# Antibody swaps against the DUF7793 domain-containing protein of Zunongwangia

Target sequence: MSIRDGILYITYKPIPELDLRAAKKIVAGRLIFQRHQSYPILCRIQHLKNISDQALDHFATKGSLMTSAVAILTNNDYDQSLALLFRDVHHPQVPVKLFKSELNALAFLQDYK

Starting Fv, with heavy (H:) and light (L:) chains each numbered sequentially: VH: QVQLVQSGAEVKKPGSSVKVSCKASGGTLSNSYVSWVRQAPGQGLEWMGWILPTYGDTNYAQKFQGRVIITADESSNTAYMELNSLKSEDTAVYYCAKWDPRRLRLSLPKSIPALDIWGQGTMVTVSS VL: DIVLTQTPLSLPVSLGDQASISCRSSQSLEEGNQLSFFHWYLQKPGQSPKLLIYKVSNRYSGVPDRFSGSGSGTDFTLKISRVEAEDLGVYFCSQTLFVTSQTFGAGTKLELK

A model of the two together, with the target as the first chain:
Amino acid sequence: MSIRDGILYITYKPIPELDLRAAKKIVAGRLIFQRHQSYPILCRIQHLKNISDQALDHFATKGSLMTSAVAILTNNDYDQSLALLFRDVHHPQVPVKLFKSELNALAFLQDYK
Amino acid sequence: QVQLVQSGAEVKKPGSSVKVSCKASGGTLSNSYVSWVRQAPGQGLEWMGWILPTYGDTNYAQKFQGRVIITADESSNTAYMELNSLKSEDTAVYYCAKWDPRRLRLSLPKSIPALDIWGQGTMVTVSS
Amino acid sequence: DIVLTQTPLSLPVSLGDQASISCRSSQSLEEGNQLSFFHWYLQKPGQSPKLLIYKVSNRYSGVPDRFSGSGSGTDFTLKISRVEAEDLGVYFCSQTLFVTSQTFGAGTKLELK
Repeated sequence: MSIRDGILYITYKPIPELDLRAAKKIVAGRLIFQRHQSYPILCRIQHLKNISDQALDHFATKGSLMTSAVAILTNNDYDQSLALLFRDVHHPQVPVKLFKSELNALAFLQDYK
Repeated sequence: QVQLVQSGAEVKKPGSSVKVSCKASGGTLSNSYVSWVRQAPGQGLEWMGWILPTYGDTNYAQKFQGRVIITADESSNTAYMELNSLKSEDTAVYYCAKWDPRRLRLSLPKSIPALDIWGQGTMVTVSS
Repeated sequence: DIVLTQTPLSLPVSLGDQASISCRSSQSLEEGNQLSFFHWYLQKPGQSPKLLIYKVSNRYSGVPDRFSGSGSGTDFTLKISRVEAEDLGVYFCSQTLFVTSQTFGAGTKLELK
């Protein structure tokens, strides 16, 4: 995780299982890192396996805390599919948009700083 | 139940374009993934791409990238598939089909992540 | 890319016979495939394809219980316990990555001897 020019950069790397417990730890860690400041998020997903419905619901609800918008970068069909599942099935509480280009993702996020 | 009604058969010359429509009745396309699938005479099914009308997101099969344009008009509840630079091998029946993601849950074995509503098909013939 | 190999390509039957259709995937559904799904479609003569079996073994609404699907990994089977005239047509297996990419087998024509 890093913050650059008012944008929070996150990369989700492969882990064996992303259940509710893991999702809670990830969100809690993010909130601590943000020091109670809200940011738009640039999110990269790298082939997350075995993510549960409860984890996705947690990201869509509590994971939206201190978040003004999310841009999800994907470069393959699996990651795109996961991002679509998150946005269109679990309905996060903030604007979410999918991109293949970091420049386009950053342009979208500028409106949410 | 939702029904998908497609535009009528078309005869086209090589090098031209075709735009097939797919209108939903008895429901909305707004929350559905709409796919286009074609079938050449005597051949199997070939997926071309999809659109999610609510967000306008599209994705195209590599084979059709650059030649296919899939669009939707939410006000008319209609999806469209345009195929450009037609060749004789593009002669096929073109189907639209849809699936509603709102009923999917990975934890529920009876969630249906599949194209469950299909249009009647549109024959496109490309000949000189 | 995923290749689905159906066998046989033509299956002549008499009414009342049992029928079995196989589909083999070039890639396992069990490995990193939480978003990968396996389906069967039936295309009756002169009709559009219709969903028959979804997620390996679940019958779609209105599908008679003489149809059953099974399999795991790379090998999947559709069985018809007693073939009826309305069962004639071409059966396609399909493997999808969510909705974002789809692959179809070449089809198996179930036809009268």

All structures and binding effects here are computed, not measured.

## Trial 1: H:Asp57→Tyr, H:Asn59→Tyr

Q: In CDR-H2, H:Asp57 forms a salt bridge with target Arg87, while H:Asn59 grazes Asp77, Gln80 and Lys100 (unprefixed residues are the target's). How do two tyrosines compare?

A: They are computed to be strongly unfavorable, yielding no reliable pose. Losing the charge pair may contribute. The starting design remains the template, our running best.

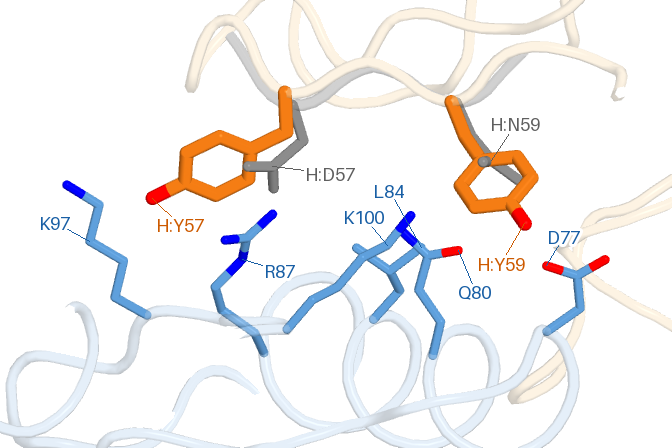
H:Asp57→Tyr and H:Asn59→Tyr on the earlier pose near Gln80 and Arg87, with old side chains gray, new ones orange and target residues blue. Here and below, any dashes link polar atoms that lie close in one sampled model; only those that persist from model to model count as bonds in the text.

## Trial 2: H:Leu52→Ile, H:Tyr55→His, L:Gln34→Ile

Q: H:Leu52 brushes Arg87 and Asp88, and H:Tyr55 rests against Arg87. In CDR-L1, L:Gln34 contacts Asn50 and Ile51, hydrogen-bonding to the latter's backbone. What follows?

A: The modelled interaction gets stronger, and this becomes the template. H:Ile52 meets Leu84, H:His55 hydrogen-bonds to Arg87 and Asp88, and L:Ile34 lies against Ile51. Better pairing of hydrophobic and polar groups may explain it, though no swap is isolated.

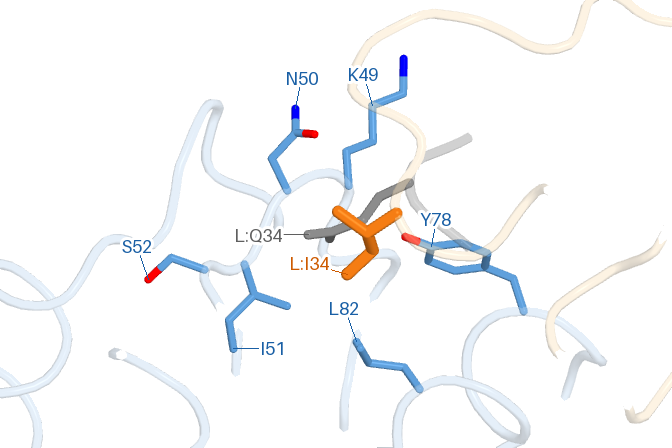
L:Gln34→Ile near Asn50 and Ile51.

## Trial 3: H:Ile52→Pro, H:Ser107→Val, L:Phe98→Leu

Q: H:Ile52 touches Leu84, H:Ser107 in CDR-H3 hydrogen-bonds to Asp53, and L:Phe98 in CDR-L3 covers Ser81, Leu84 and Leu85. What do aliphatic replacements do?

A: The modelled interaction gets much weaker, without a dependable pose. Valine lacks serine's hydroxyl, and leucine may cover less of the helix than phenylalanine.

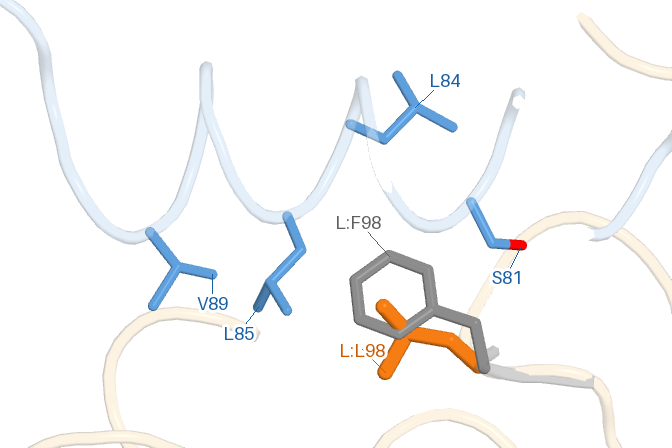
L:Phe98→Leu beside Leu84 and Leu85.

## Trial 4: L:Leu97→Thr, L:Phe98→Pro

Q: L:Leu97 sits against Asp77, Tyr78 and Ser81, next to L:Phe98 on Leu84 and Leu85. How do smaller residues fare?

A: This pair is computed to be very unfavorable, and its placement is uncertain. Both remove hydrophobic surface, and proline may distort the loop.

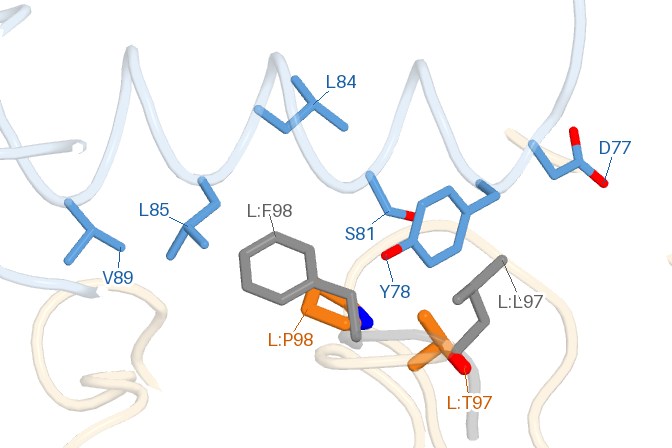
L:Leu97→Thr and L:Phe98→Pro near Tyr78 and Leu85.

## Trial 5: H:Trp50→Val, H:Ile52→Asp, H:Ser107→Asn

Q: H:Trp50 and H:Ile52 both touch Leu84, the tryptophan also reaching Gln80, while H:Ser107 bonds to Asp53. What changes?

A: Predicted binding falls sharply. H:Val50 loses steady contact, and H:Asn107 touches Asp53 without the hydrogen bond. H:Asp52 pairs with Arg87 but approaches the like-charged Asp88. Repulsion and an exposed Leu84 plausibly outweigh the new salt bridge.

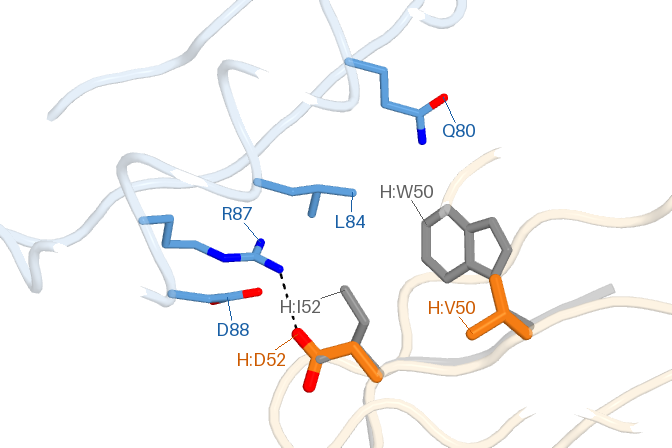
H:Ile52→Asp and H:Trp50→Val near Leu84, Arg87 and Asp88.

## Trial 6: H:Arg105→Leu, L:Gly32→Tyr, L:Leu97→Ile

Q: H:Arg105 forms salt bridges with target Asp53 and Asp57, L:Gly32 skims Lys49 and Asn50, and L:Leu97 contacts Asp77, Tyr78 and Ser81. What is the net effect?

A: It is computed to be strongly unfavorable. L:Tyr32 and L:Ile97 touch Tyr78, and L:Ile97 makes a backbone hydrogen bond to Ser81. However, H:Leu105 has no stable contact and H:Ser107 releases Asp53, so neglecting these acids may be costly.

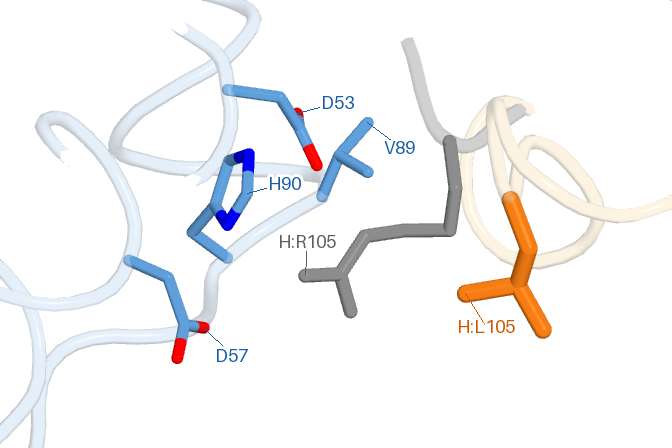
H:Arg105→Leu near target Asp53 and Asp57.

## Trial 7: H:Arg105→Thr, H:Leu106→Phe, L:Thr100→Ala

Q: H:Arg105 pairs with those same acids, H:Leu106 touches Asp53 and Leu85, and L:Thr100 hydrogen-bonds to Ser81. How does this combination do?

A: The modelled interaction gets weaker. Neither new heavy-chain residue holds a contact, L:Ala100 only brushes the helix, and H:Ser107 again leaves Asp53. Lost polar bonds are a likely cause.

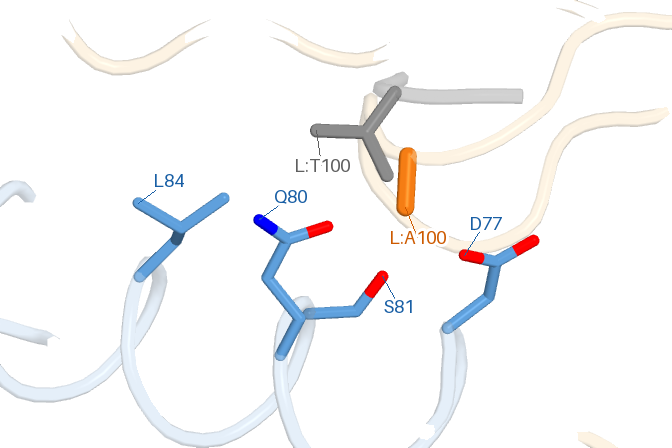
L:Thr100→Ala near Gln80 and Ser81.

## Trial 8: H:Tyr33→Trp, L:Phe98→Tyr, L:Thr100→Tyr

Q: In CDR-H1, H:Tyr33 touches Leu84 and hydrogen-bonds to Asp88. L:Phe98 covers Leu84 and Leu85, and L:Thr100 bonds to Ser81. What happens when all three grow?

A: Predicted binding drops steeply, and no trustworthy pose emerges. The larger side chains may crowd the helix.

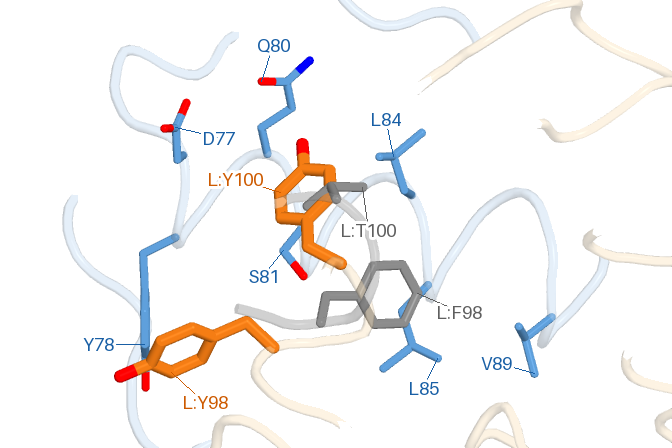
L:Phe98→Tyr and L:Thr100→Tyr near Ser81, Leu84 and Leu85.

## Trial 9: L:Gly32→Leu, L:Asn33→Gln

Q: L:Gly32 lies loosely by Lys49 and Asn50, and L:Asn33 by Tyr78. What do longer side chains bring?

A: They are computed to be unfavorable, although L:Gln33 reaches Lys49 and Tyr78, and L:Leu32 grazes Tyr78. The contacts do not explain this; glycine's flexibility may matter.

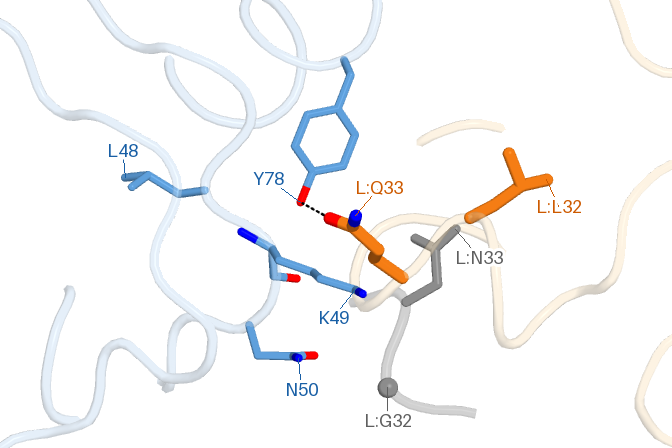
L:Gly32→Leu and L:Asn33→Gln near Lys49 and Tyr78.

## Trial 10: H:Pro101→Ala, L:Leu97→Tyr, L:Phe98→Ser

Q: H:Pro101 rests on Asp88, while L:Leu97 and L:Phe98 line the helix from Asp77 to Leu85. What results when the aromatic ring moves one position?

A: The modelled interaction gets far weaker, with no convincing pose. Serine probably cannot cover the target's leucines, though the other swaps may share the cost.

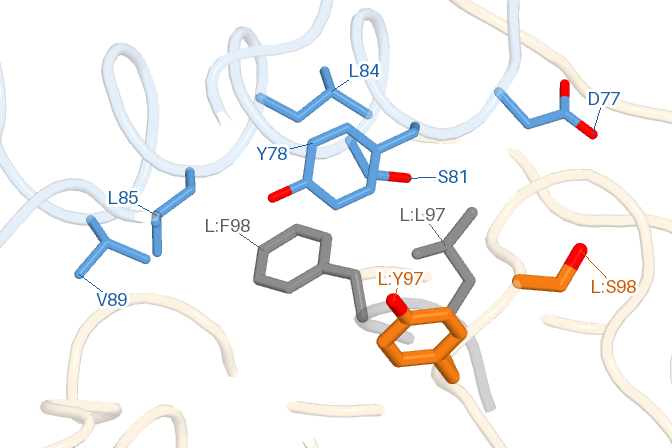
L:Leu97→Tyr and L:Phe98→Ser on the earlier pose near Tyr78 and Leu85.

## Trial 11: H:Leu106→Asn, L:Ser101→Asn

Q: H:Leu106 touches Asp53 and Leu85, whereas L:Ser101 has no lasting contact. How do two asparagines fare?

A: The pair is computed to be favorable and becomes the template. L:Asn101 hydrogen-bonds to Asp77, and H:Asn106 has no steady partner. L:Ile34 and L:Leu35 take up Leu85, and L:Phe98 reaches Val89. These gains apparently outweigh the lost contacts of H:Ile52 with Leu84, H:His55 with Asp88 and H:Arg105 with target Asp57.

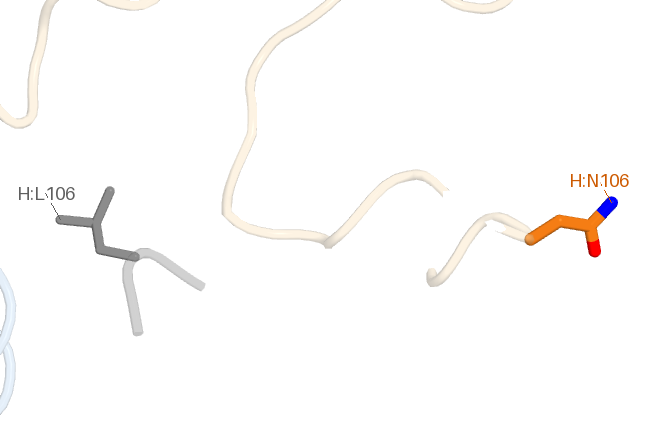
H:Leu106→Asn, with the old binder on the new pose and no target residue close enough to draw.

## Trial 12: H:Tyr33→Thr, H:Arg102→Lys, L:Leu35→Val

Q: H:Tyr33 engages Leu84 and Asp88, H:Arg102 touches His91, and L:Leu35 nestles among Tyr78, Ser81, Leu82 and Leu85. What does shortening them do?

A: The modelled interaction weakens greatly, and no pose is credible. Threonine and valine may fall short of their partners.

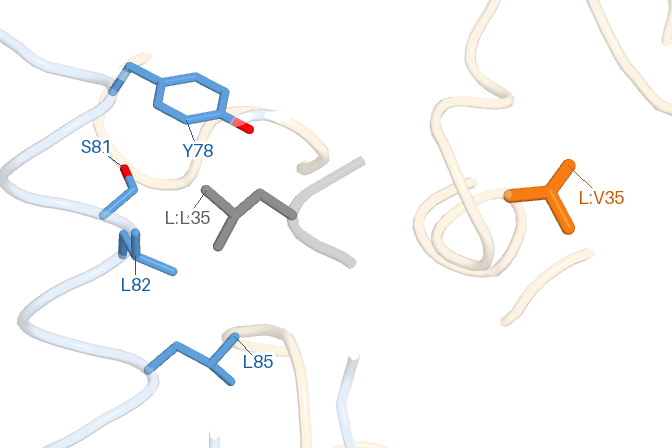
L:Leu35→Val on the earlier pose near Tyr78, Leu82 and Leu85.

## Trial 13: L:Leu97→Phe, L:Asn101→His

Q: L:Leu97 contacts Asp77, Tyr78 and Ser81, and L:Asn101 bonds to Asp77. How do rings compare?

A: They are computed to be highly unfavorable. L:His101 keeps the hydrogen bond, while L:Phe97 touches Tyr78 and bonds to Ser81 through backbone but loses Asp77. Such modest changes hardly explain the drop; leucine's shape may simply fit better.

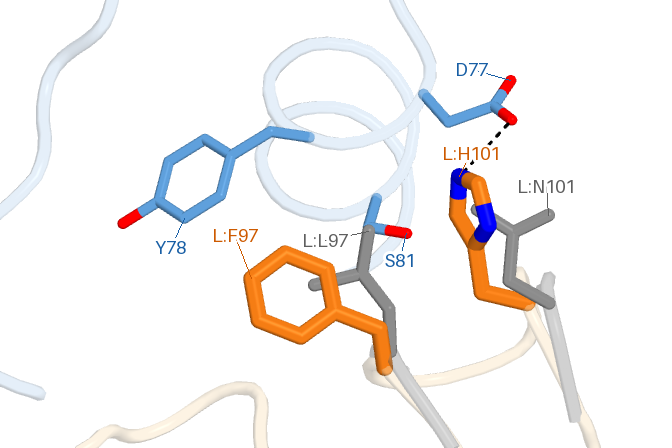
L:Leu97→Phe and L:Asn101→His near Asp77 and Tyr78.

## Trial 14: H:Thr58→Ile, L:Leu35→Lys

Q: H:Thr58 skims Gln80, and L:Leu35 sits among Tyr78, Ser81, Leu82 and Leu85. What is the effect?

A: Predicted binding is much weaker. H:Ile58 still only skims Gln80, while L:Lys35 trades leucine's contacts for a salt bridge with Asp53. That probably cannot repay the lost hydrophobic packing.

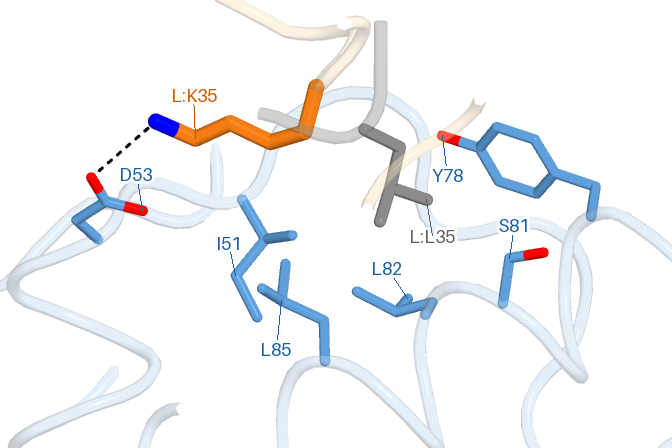
L:Leu35→Lys near Asp53, Leu82 and Leu85.

## Trial 15: H:Tyr33→Trp, H:Ser111→Trp

Q: H:Tyr33 touches Leu84 and hydrogen-bonds to Asp88, and H:Ser111 in CDR-H3 grazes Val89. What do two tryptophans do?

A: The swaps are computed to be strongly unfavorable. H:Trp111 reaches Leu85, and H:Trp33 keeps both neighbors but not the hydrogen bond. H:Asn59 also loses its bond to Gln80. Added bulk seems a poor substitute for these polar links.

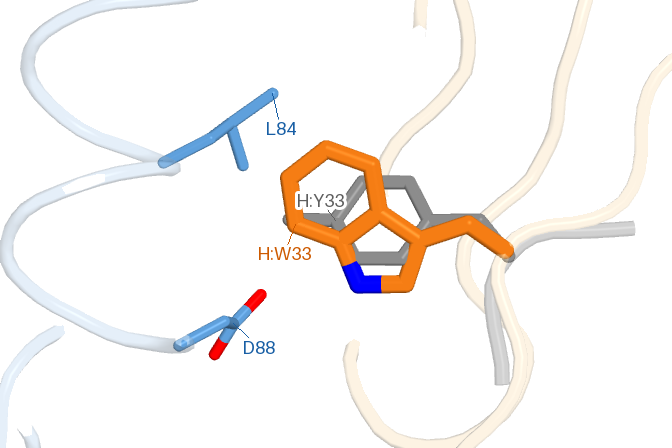
H:Tyr33→Trp near Leu84 and Asp88.

## The final design

The best design comes from trial 11 and carries H:Leu52→Ile, H:Tyr55→His, H:Leu106→Asn, L:Gln34→Ile and L:Ser101→Asn. Its predicted binding is far stronger than the start's, and its interface is modelled with confidence.

Final sequence: VH: QVQLVQSGAEVKKPGSSVKVSCKASGGTLSNSYVSWVRQAPGQGLEWMGWIIPTHGDTNYAQKFQGRVIITADESSNTAYMELNSLKSEDTAVYYCAKWDPRRLRNSLPKSIPALDIWGQGTMVTVSS VL: DIVLTQTPLSLPVSLGDQASISCRSSQSLEEGNILSFFHWYLQKPGQSPKLLIYKVSNRYSGVPDRFSGSGSGTDFTLKISRVEAEDLGVYFCSQTLFVTNQTFGAGTKLELK

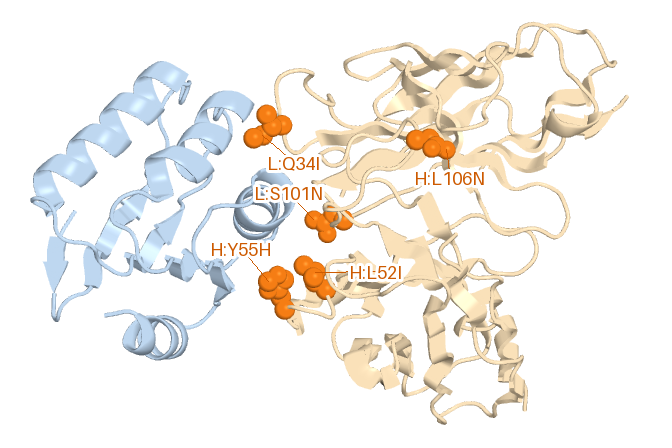
The final complex, with the target pale blue, the binder pale orange and changed side chains as orange spheres.

## What this target wants

The predictions favor hydrophobic cover over the helical face formed by Tyr78, Leu82, Leu84, Leu85 and Val89. L:Leu35, L:Leu97, L:Phe98 and H:Trp50 supply it, with L:Ile34 extending it to Ile51. Around that patch, they favor polar partners: H:Tyr33's hydroxyl for Asp88, H:Asp57's carboxylate for Arg87, and the amides of H:Asn59 and L:Asn101 for Asp77. H:His55, H:Pro101 and H:Arg102 add contacts with Arg87, Asp88 and His91, respectively.

They disfavor resizing H:Tyr33, L:Leu97 or L:Phe98, shortening or charging L:Leu35, placing an acid near Asp88, and replacing L:Gly32. Trials removing H:Arg105 also fare worse, although it is not among the final interface's main contacts. Because swaps always come in groups, each preference remains an inference.